Swapping side chains on a minibinder for SH3 domain-binding glutamic acid-rich-like protein

The target is SH3 domain-binding glutamic acid-rich-like protein, a small animal protein with a thioredoxin-like fold. Its binding site is mostly helical: one stretch mixes basic and hydrophobic side chains, and another, near the end of the chain, is rich in glutamate. The binder has 87 residues and meets this site with its second and third helices. All structures and binding outcomes described here are computational estimates, and none has been measured.

Target sequence: MSAEIQVYISGSSGSQEIKKKQQRIIMILDGIKCNYSQVDISSDSDAKDKMREIVGDPHALPPQICRGDSYCGNYEAFDEAVESETLKEFLGI

Starting binder sequence: SDEELIRKGKEKLKEFIEKLKELINAIKAGASEEKIKEIIQQANGIELKLMPIKKQLRKIGDYKLAKEIQDAADILLDLHKYVKANQ

In silico complex, binder last:
Amino acid sequence: MSAEIQVYISGSSGSQEIKKKQQRIIMILDGIKCNYSQVDISSDSDAKDKMREIVGDPHALPPQICRGDSYCGNYEAFDEAVESETLKEFLGI
Amino acid sequence: SDEELIRKGKEKLKEFIEKLKELINAIKAGASEEKIKEIIQQANGIELKLMPIKKQLRKIGDYKLAKEIQDAADILLDLHKYVKANQ
Repeated sequence: MSAEIQVYISGSSGSQEIKKKQQRIIMILDGIKCNYSQVDISSDSDAKDKMREIVGDPHALPPQICRGDSYCGNYEAFDEAVESETLKEFLGI
Repeated sequence: SDEELIRKGKEKLKEFIEKLKELINAIKAGASEEKIKEIIQQANGIELKLMPIKKQLRKIGDYKLAKEIQDAADILLDLHKYVKANQ
């Protein structure tokens, strides 16, 4: 049973910037005891297509944060929500 | 006031640094995965309170303290990465 919040990630990304962003999202979500799942698109083209459909951008790259079929935002939006104390609103929880 | 913000930031940063030291000590002592996860979760909680303070500190021009907060947050992320790599 998948969690309501899904974090789309790439486990095989060669970008250290992308890896750091993914790691920070996961660490913070673990810290607030948010129920979520990771969806690794690097080995799942259907998951990548789903992510891009939800985001509404055929070139979207991970990480992306979704709630079911609704788009929450990218890393920059997530980080802004942390700094503005609006993380729960951002996630819809 | 700006003075209260700076005091709050310094106090919360001190609390965060003490938690980071606790995490490092637990790792060095070979504490259980469960214990290490608990300390990380506590450190994450402190970080979440520090990030809004960091934003406010930058807004009033206290870039030095804001950087100290960010550097400490980066240390937690590195420790988390280390723990995950060593299981």

At the start, the binder's second helix reaches from target Gly31 and Lys33 to the acidic patch around target Glu80 and Glu83. Its third helix lies against target Lys20, Gln23, Arg24 and Met27. Each round makes one or two swaps in the baseline, meaning the best design so far, and is judged against it.

Round 1 changes binder Lys54 to Arg, on the second helix, where the lysine forms a salt bridge with target Glu83. The result is a predicted loss. Arginine keeps the bridge, but binder Met51 loses contact with Glu83, so the broader charged group may disturb the packing next door.

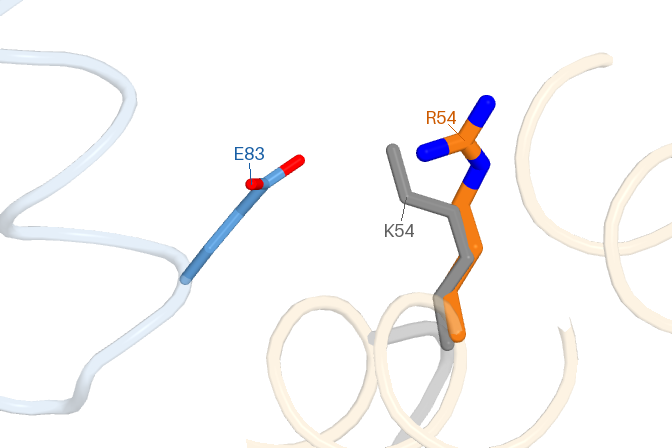
Lys54 to Arg beside target Glu83, with the old side chain in gray, the new one in orange and target residues in blue. Here and below, any dashes link polar atoms that lie close in one sampled model; some don't hold up in repeat predictions, and the text doesn't count them.

Round 2 pairs Gly9 to Ala with Leu77 to Phe. Gly9, on the first helix, has no stable target contact, while Leu77, on the third, rests against target Lys20, Gln23, Arg24 and Met27. Predicted affinity decreases. The binder docks differently, and neither new residue holds a contact. The ring may be too bulky for the leucine's place, though the two swaps are not tested apart.

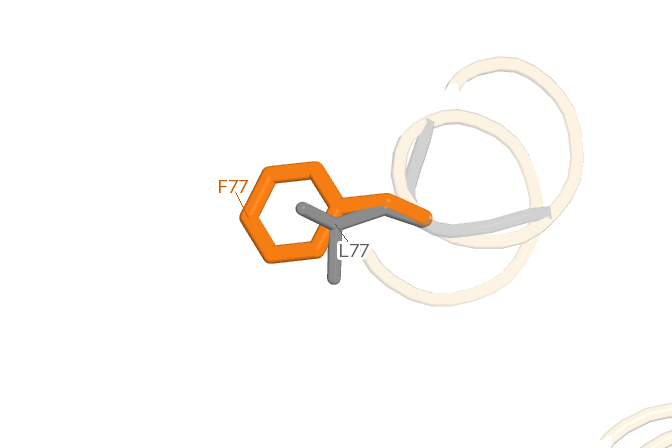
Leu77 to Phe, with the old binder laid onto the new pose and no target residue near enough to draw.

Round 3 tries Leu77 to Ile alone, at the same spot among target Lys20, Gln23, Arg24 and Met27. This is predicted to weaken binding greatly, and the binder no longer has a reliable placement. Isoleucine is as large and as greasy as leucine but branches closer to the backbone, which suggests that shape matters here.

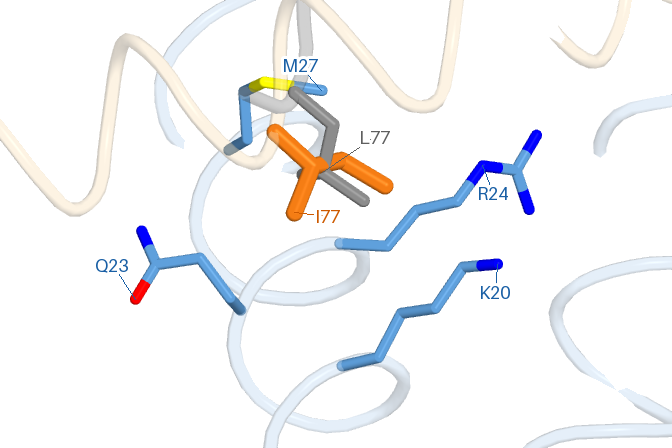
Leu77 to Ile with target Lys20, Gln23, Arg24 and Met27.

In round 4 the swap is Met51 to Leu, at a second-helix position touching target Val82 and Glu83. A large predicted loss follows. Leucine retains Val82 but not Glu83, perhaps because it lacks the reach and flexibility of methionine's unbranched chain.

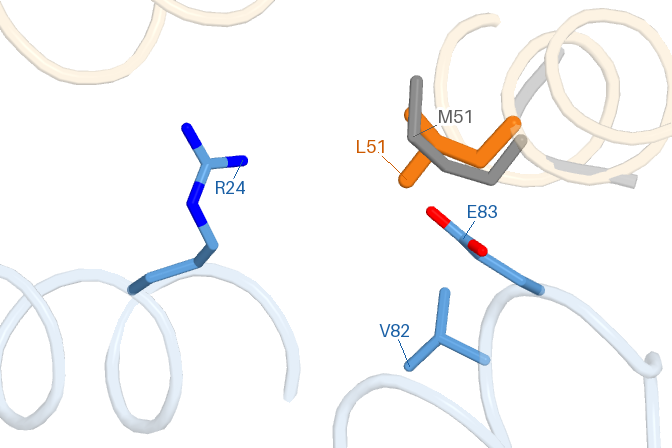
Met51 to Leu with target Arg24, Val82 and Glu83.

Round 5 combines Glu47 to Tyr with His80 to Phe. Glu47, on the second helix, forms a salt bridge with target Arg24, and His80, on the third, leans on target Met27. Predicted affinity increases, and both swaps enter the baseline. Tyr47 lies against target Arg24 and Ile28, while Phe80 stays on Met27. Arg24 finds new binder partners in the Ala73 backbone and the Asp74 side chain, although binder Leu77 loses Met27. The less polar rings probably suit this hydrophobic patch, but neither can take the credit alone.

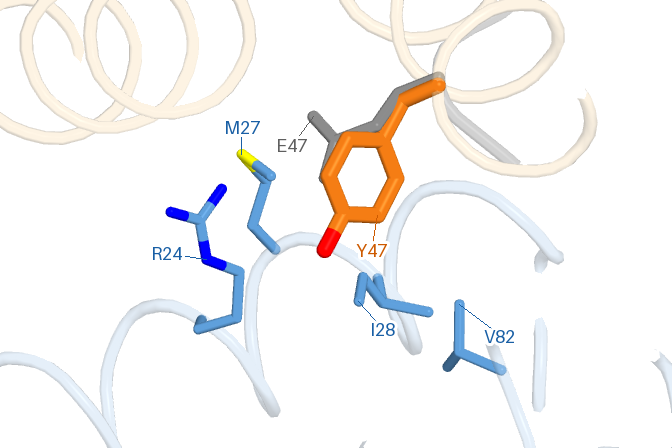
Glu47 to Tyr with target Arg24, Met27, Ile28 and Val82.

Round 6 changes Met51 to Arg, replacing the side chain that meets target Val82 and Glu83. The variant is a far poorer predicted binder, with no dependable docking arrangement. Despite the nearby acids, a long, positive side chain seems unable to stand in for methionine's slim, nonpolar one.

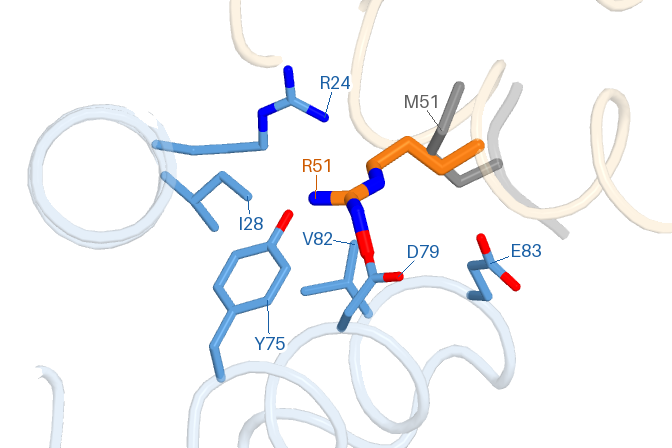
Met51 to Arg with target Arg24, Ile28, Tyr75, Asp79, Val82 and Glu83.

Round 7 takes Leu76 to Ser on the third helix, where the leucine touches target Met27. The swap is predicted to impair binding. Serine hydrogen bonds to target Arg24, and the binder's Leu77 backbone to target Gln23, but binder Asp74 loses its bridge to Arg24 and binder Asn44 leaves target Gly31. The new polar bonds apparently do not repay these losses and the reduced cover on Met27.

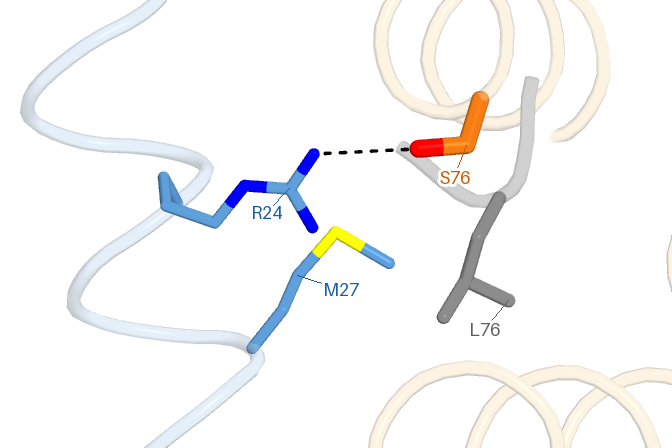
Leu76 to Ser with target Arg24 and Met27.

Round 8 tests Leu77 to Gln. In this baseline the leucine contacts target Lys20, Gln23 and Arg24. The outcome is a predicted loss. Glutamine hydrogen bonds to the Lys20 backbone and still touches Arg24, and binder Gln41 and Tyr47 also gain hydrogen bonds. However, Arg24 parts from binder Ala73 and Asp74. Leucine's nonpolar fit is probably worth more than the added polar contacts.

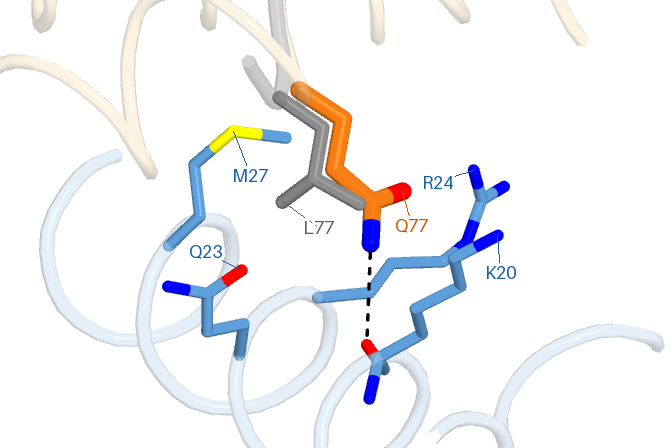
Leu77 to Gln with target Lys20, Gln23, Arg24 and Met27.

Round 9 changes Leu77 to Asn, again facing target Lys20, Gln23 and Arg24. Predicted affinity decreases sharply, and the binder's position becomes uncertain. Asparagine branches where leucine does but is polar, so a similar outline alone appears insufficient.

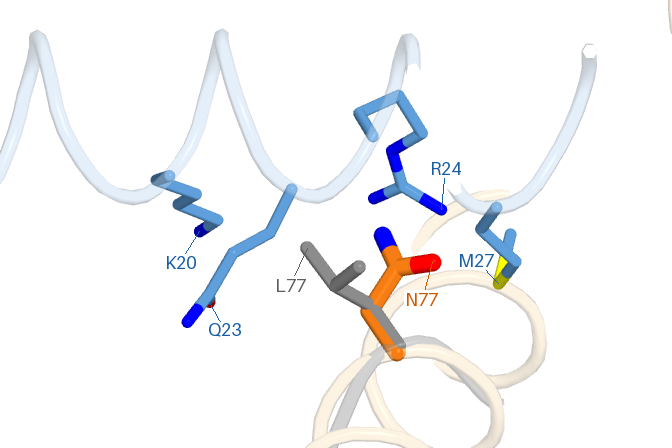
Leu77 to Asn, laid onto the earlier design's pose, with target Lys20, Gln23, Arg24 and Met27.

Round 10 joins Pro52 to Ala with Phe80 to Arg. The proline, on the second helix, sits against target Glu83 and Glu85, and the phenylalanine against target Met27. Together the swaps bring a large predicted loss. No trustworthy model of the complex emerges, so contacts cannot show which swap is responsible.

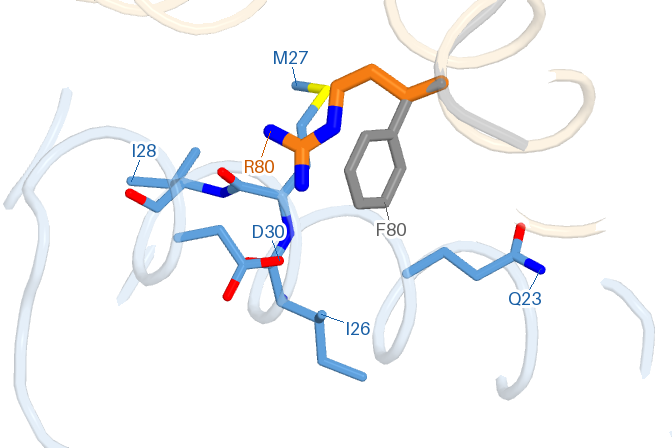
Phe80 to Arg, laid onto the earlier design's pose, with target Gln23, Ile26, Met27, Ile28 and Asp30.

Round 11 changes Lys81 to Ile on the third helix. The lysine touches target Gln23 in the starting design but has no lasting contact in the baseline. This swap is predicted to strengthen binding greatly and is carried forward. Ile81 settles against Gln23, binder Asp78 gains a salt bridge with target Lys20, and binder Gln41 hydrogen bonds to the backbone of target Gly31. Better packing likely helps, and removing a positive charge may free Asp78 to pair with the target.

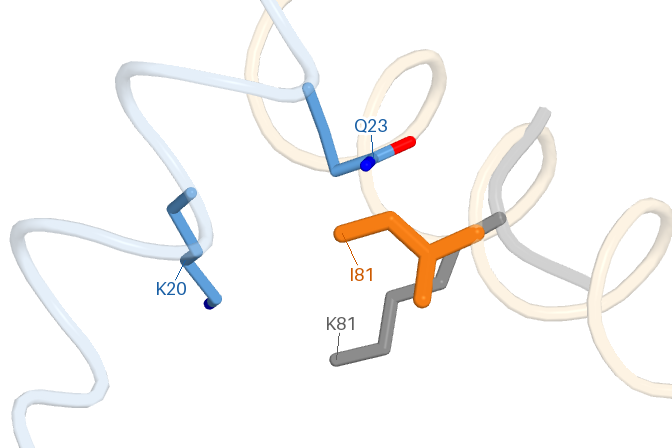
Lys81 to Ile with target Lys20 and Gln23.

Round 12 brings together Lys54 to Asn and Leu77 to Gln. The lysine pairs with target Glu83, and the leucine meets target Lys20, Gln23 and Arg24. This design is a much poorer predicted binder. Asn54 makes no stable contact, and Gln77 has only a hydrogen bond to the Lys20 backbone. Binder Gln41 also loses target Gly31, and binder Met51 loses Glu83. Gln77 alone costs less in round 8, so the missing salt bridge plausibly adds to the damage, though the baselines differ.

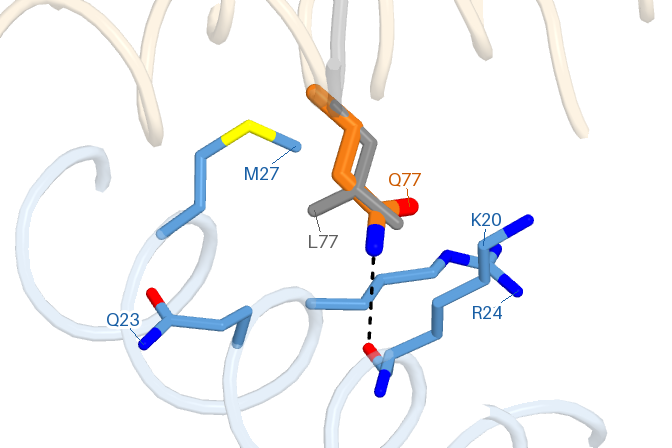
Leu77 to Gln with target Lys20, Gln23, Arg24 and Met27.

In round 13, Phe80 to Ile replaces a ring that now covers target Ile26 and Met27. The swap is predicted to impair binding severely. Isoleucine keeps Met27 but trades Ile26 for target Gln23. Binder Asn44 and Tyr47 gain contact with Met27, while binder Gln41 and Asn44 stop packing against target Gly31. A broad, flat ring seems to fit here in a way that a branched hydrophobic group does not.

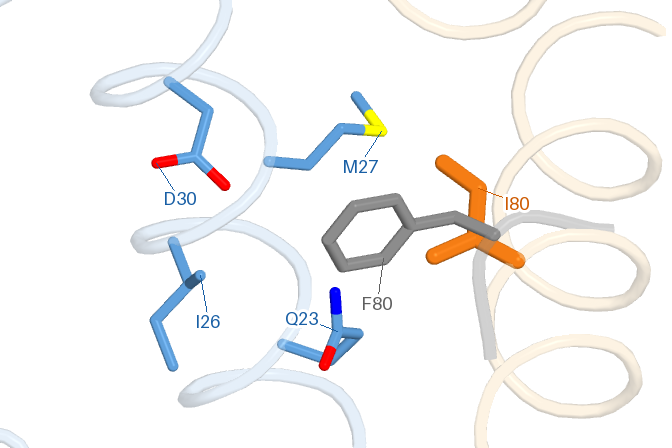
Phe80 to Ile with target Gln23, Ile26, Met27 and Asp30.

Round 14 makes two swaps, Leu77 to Glu and Phe80 to His. The leucine touches target Lys20, Gln23 and Arg24, and the phenylalanine target Ile26 and Met27. Predicted affinity decreases. Glu77 lies against Arg24 and Met27 and forms a salt bridge with Arg24, but binder Asp74 loses its own bridge to that arginine. His80 keeps only Met27. The pair may simply exchange one salt bridge for another while giving up nonpolar surface.

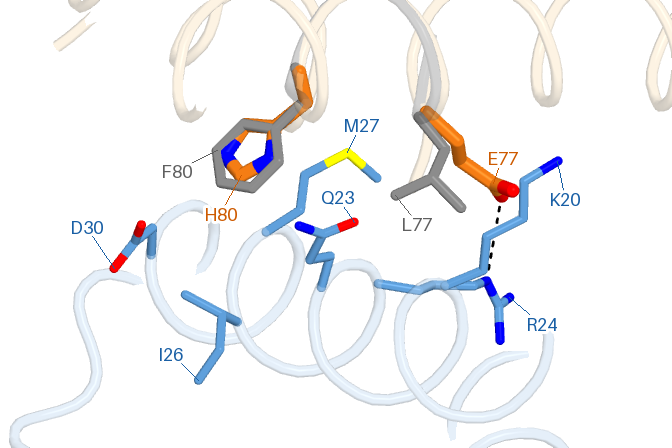
Leu77 to Glu and Phe80 to His with target Lys20, Gln23, Arg24, Ile26, Met27 and Asp30.

Round 15 couples Leu77 to Glu with Phe80 to Arg, replacing the same contacts along the target helix from Lys20 to Met27. The predicted loss is large, and no convincing docked position is found. Only position 80 differs from the previous variant, which suggests that arginine suits it less than histidine's ring does.

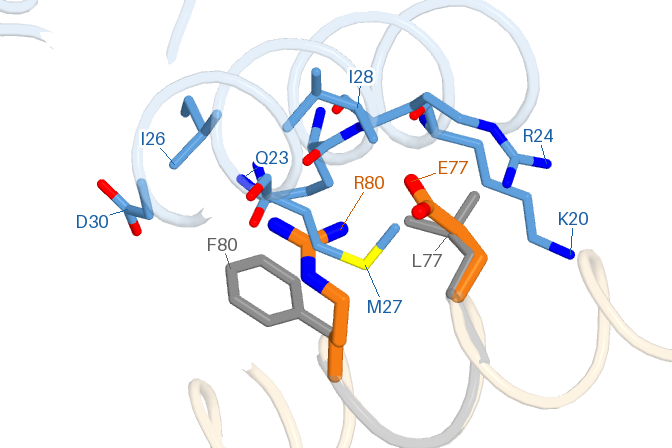
Phe80 to Arg and Leu77 to Glu, laid onto the earlier design's pose, with target Lys20, Gln23, Arg24, Ile26, Met27, Ile28 and Asp30.

Round 16 changes Asn44 to Val on the second helix, where the asparagine rests on target Gly31. The result is a predicted gain, and the swap is kept. Valine touches both Gly31 and target Met27, and binder Tyr47 also reaches Met27. Binder Gln41 moves its hydrogen bond from the backbone of Gly31 to that of target Asp30 and touches target Lys33. Fuller hydrophobic cover of Met27 probably outweighs the loss of the bridge between binder Asp74 and target Arg24.

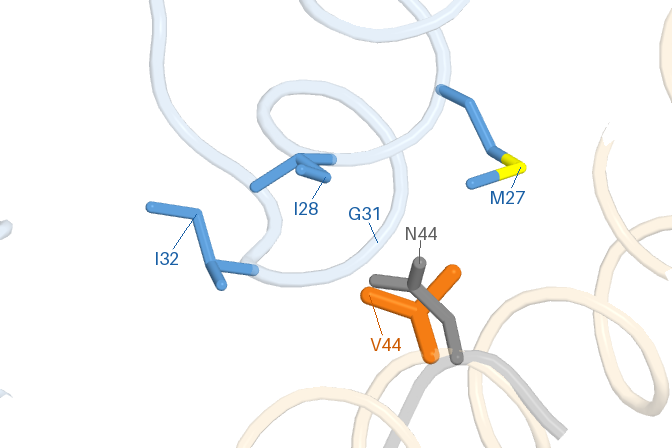
Asn44 to Val with target Met27, Ile28, Gly31 and Ile32.

The best design overall comes from round 16 and is a far better predicted binder than the start. It carries Asn44 to Val, Glu47 to Tyr, His80 to Phe and Lys81 to Ile.

Final binder sequence: SDEELIRKGKEKLKEFIEKLKELINAIKAGASEEKIKEIIQQAVGIYLKLMPIKKQLRKIGDYKLAKEIQDAADILLDLFIYVKANQ

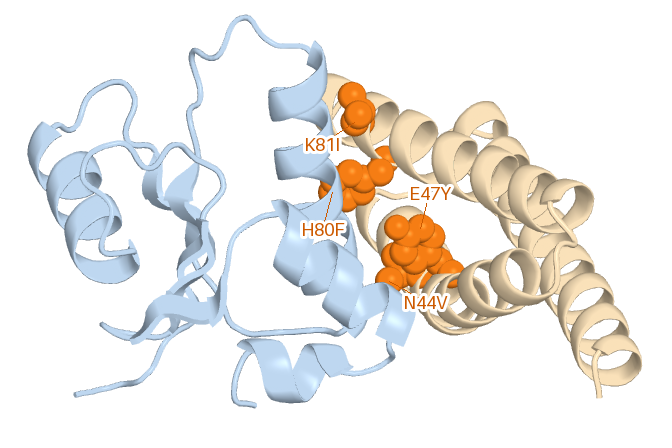
The whole final complex, with the target in pale blue, the binder in pale orange and side chains that differ from the start as orange spheres.

For this target, the predictions favor a largely nonpolar binder surface around target Met27, built from Val44, Tyr47, Leu76 and Phe80, with a ring preferred at position 80. Beside it they favor leucine at binder position 77, against target Gln23 and Arg24, and isoleucine at 81, against Gln23, with binder Asp78 pairing with target Lys20. At the acidic patch they favor a flexible methionine at binder position 51, on target Val82, and lysine at 54, opposite target Glu83. Binder Gln41, Leu48, Pro52 and Lys55 also line the modelled interface, but none is varied on its own.

The predictions disfavor polar replacements for the binder's leucines at 76 and 77, even those that add a hydrogen bond, and arginine at 51, 54 or 80. They also argue against treating hydrophobic side chains as interchangeable, since leucine at 51 and isoleucine at 77 or 80 each bring a large predicted loss.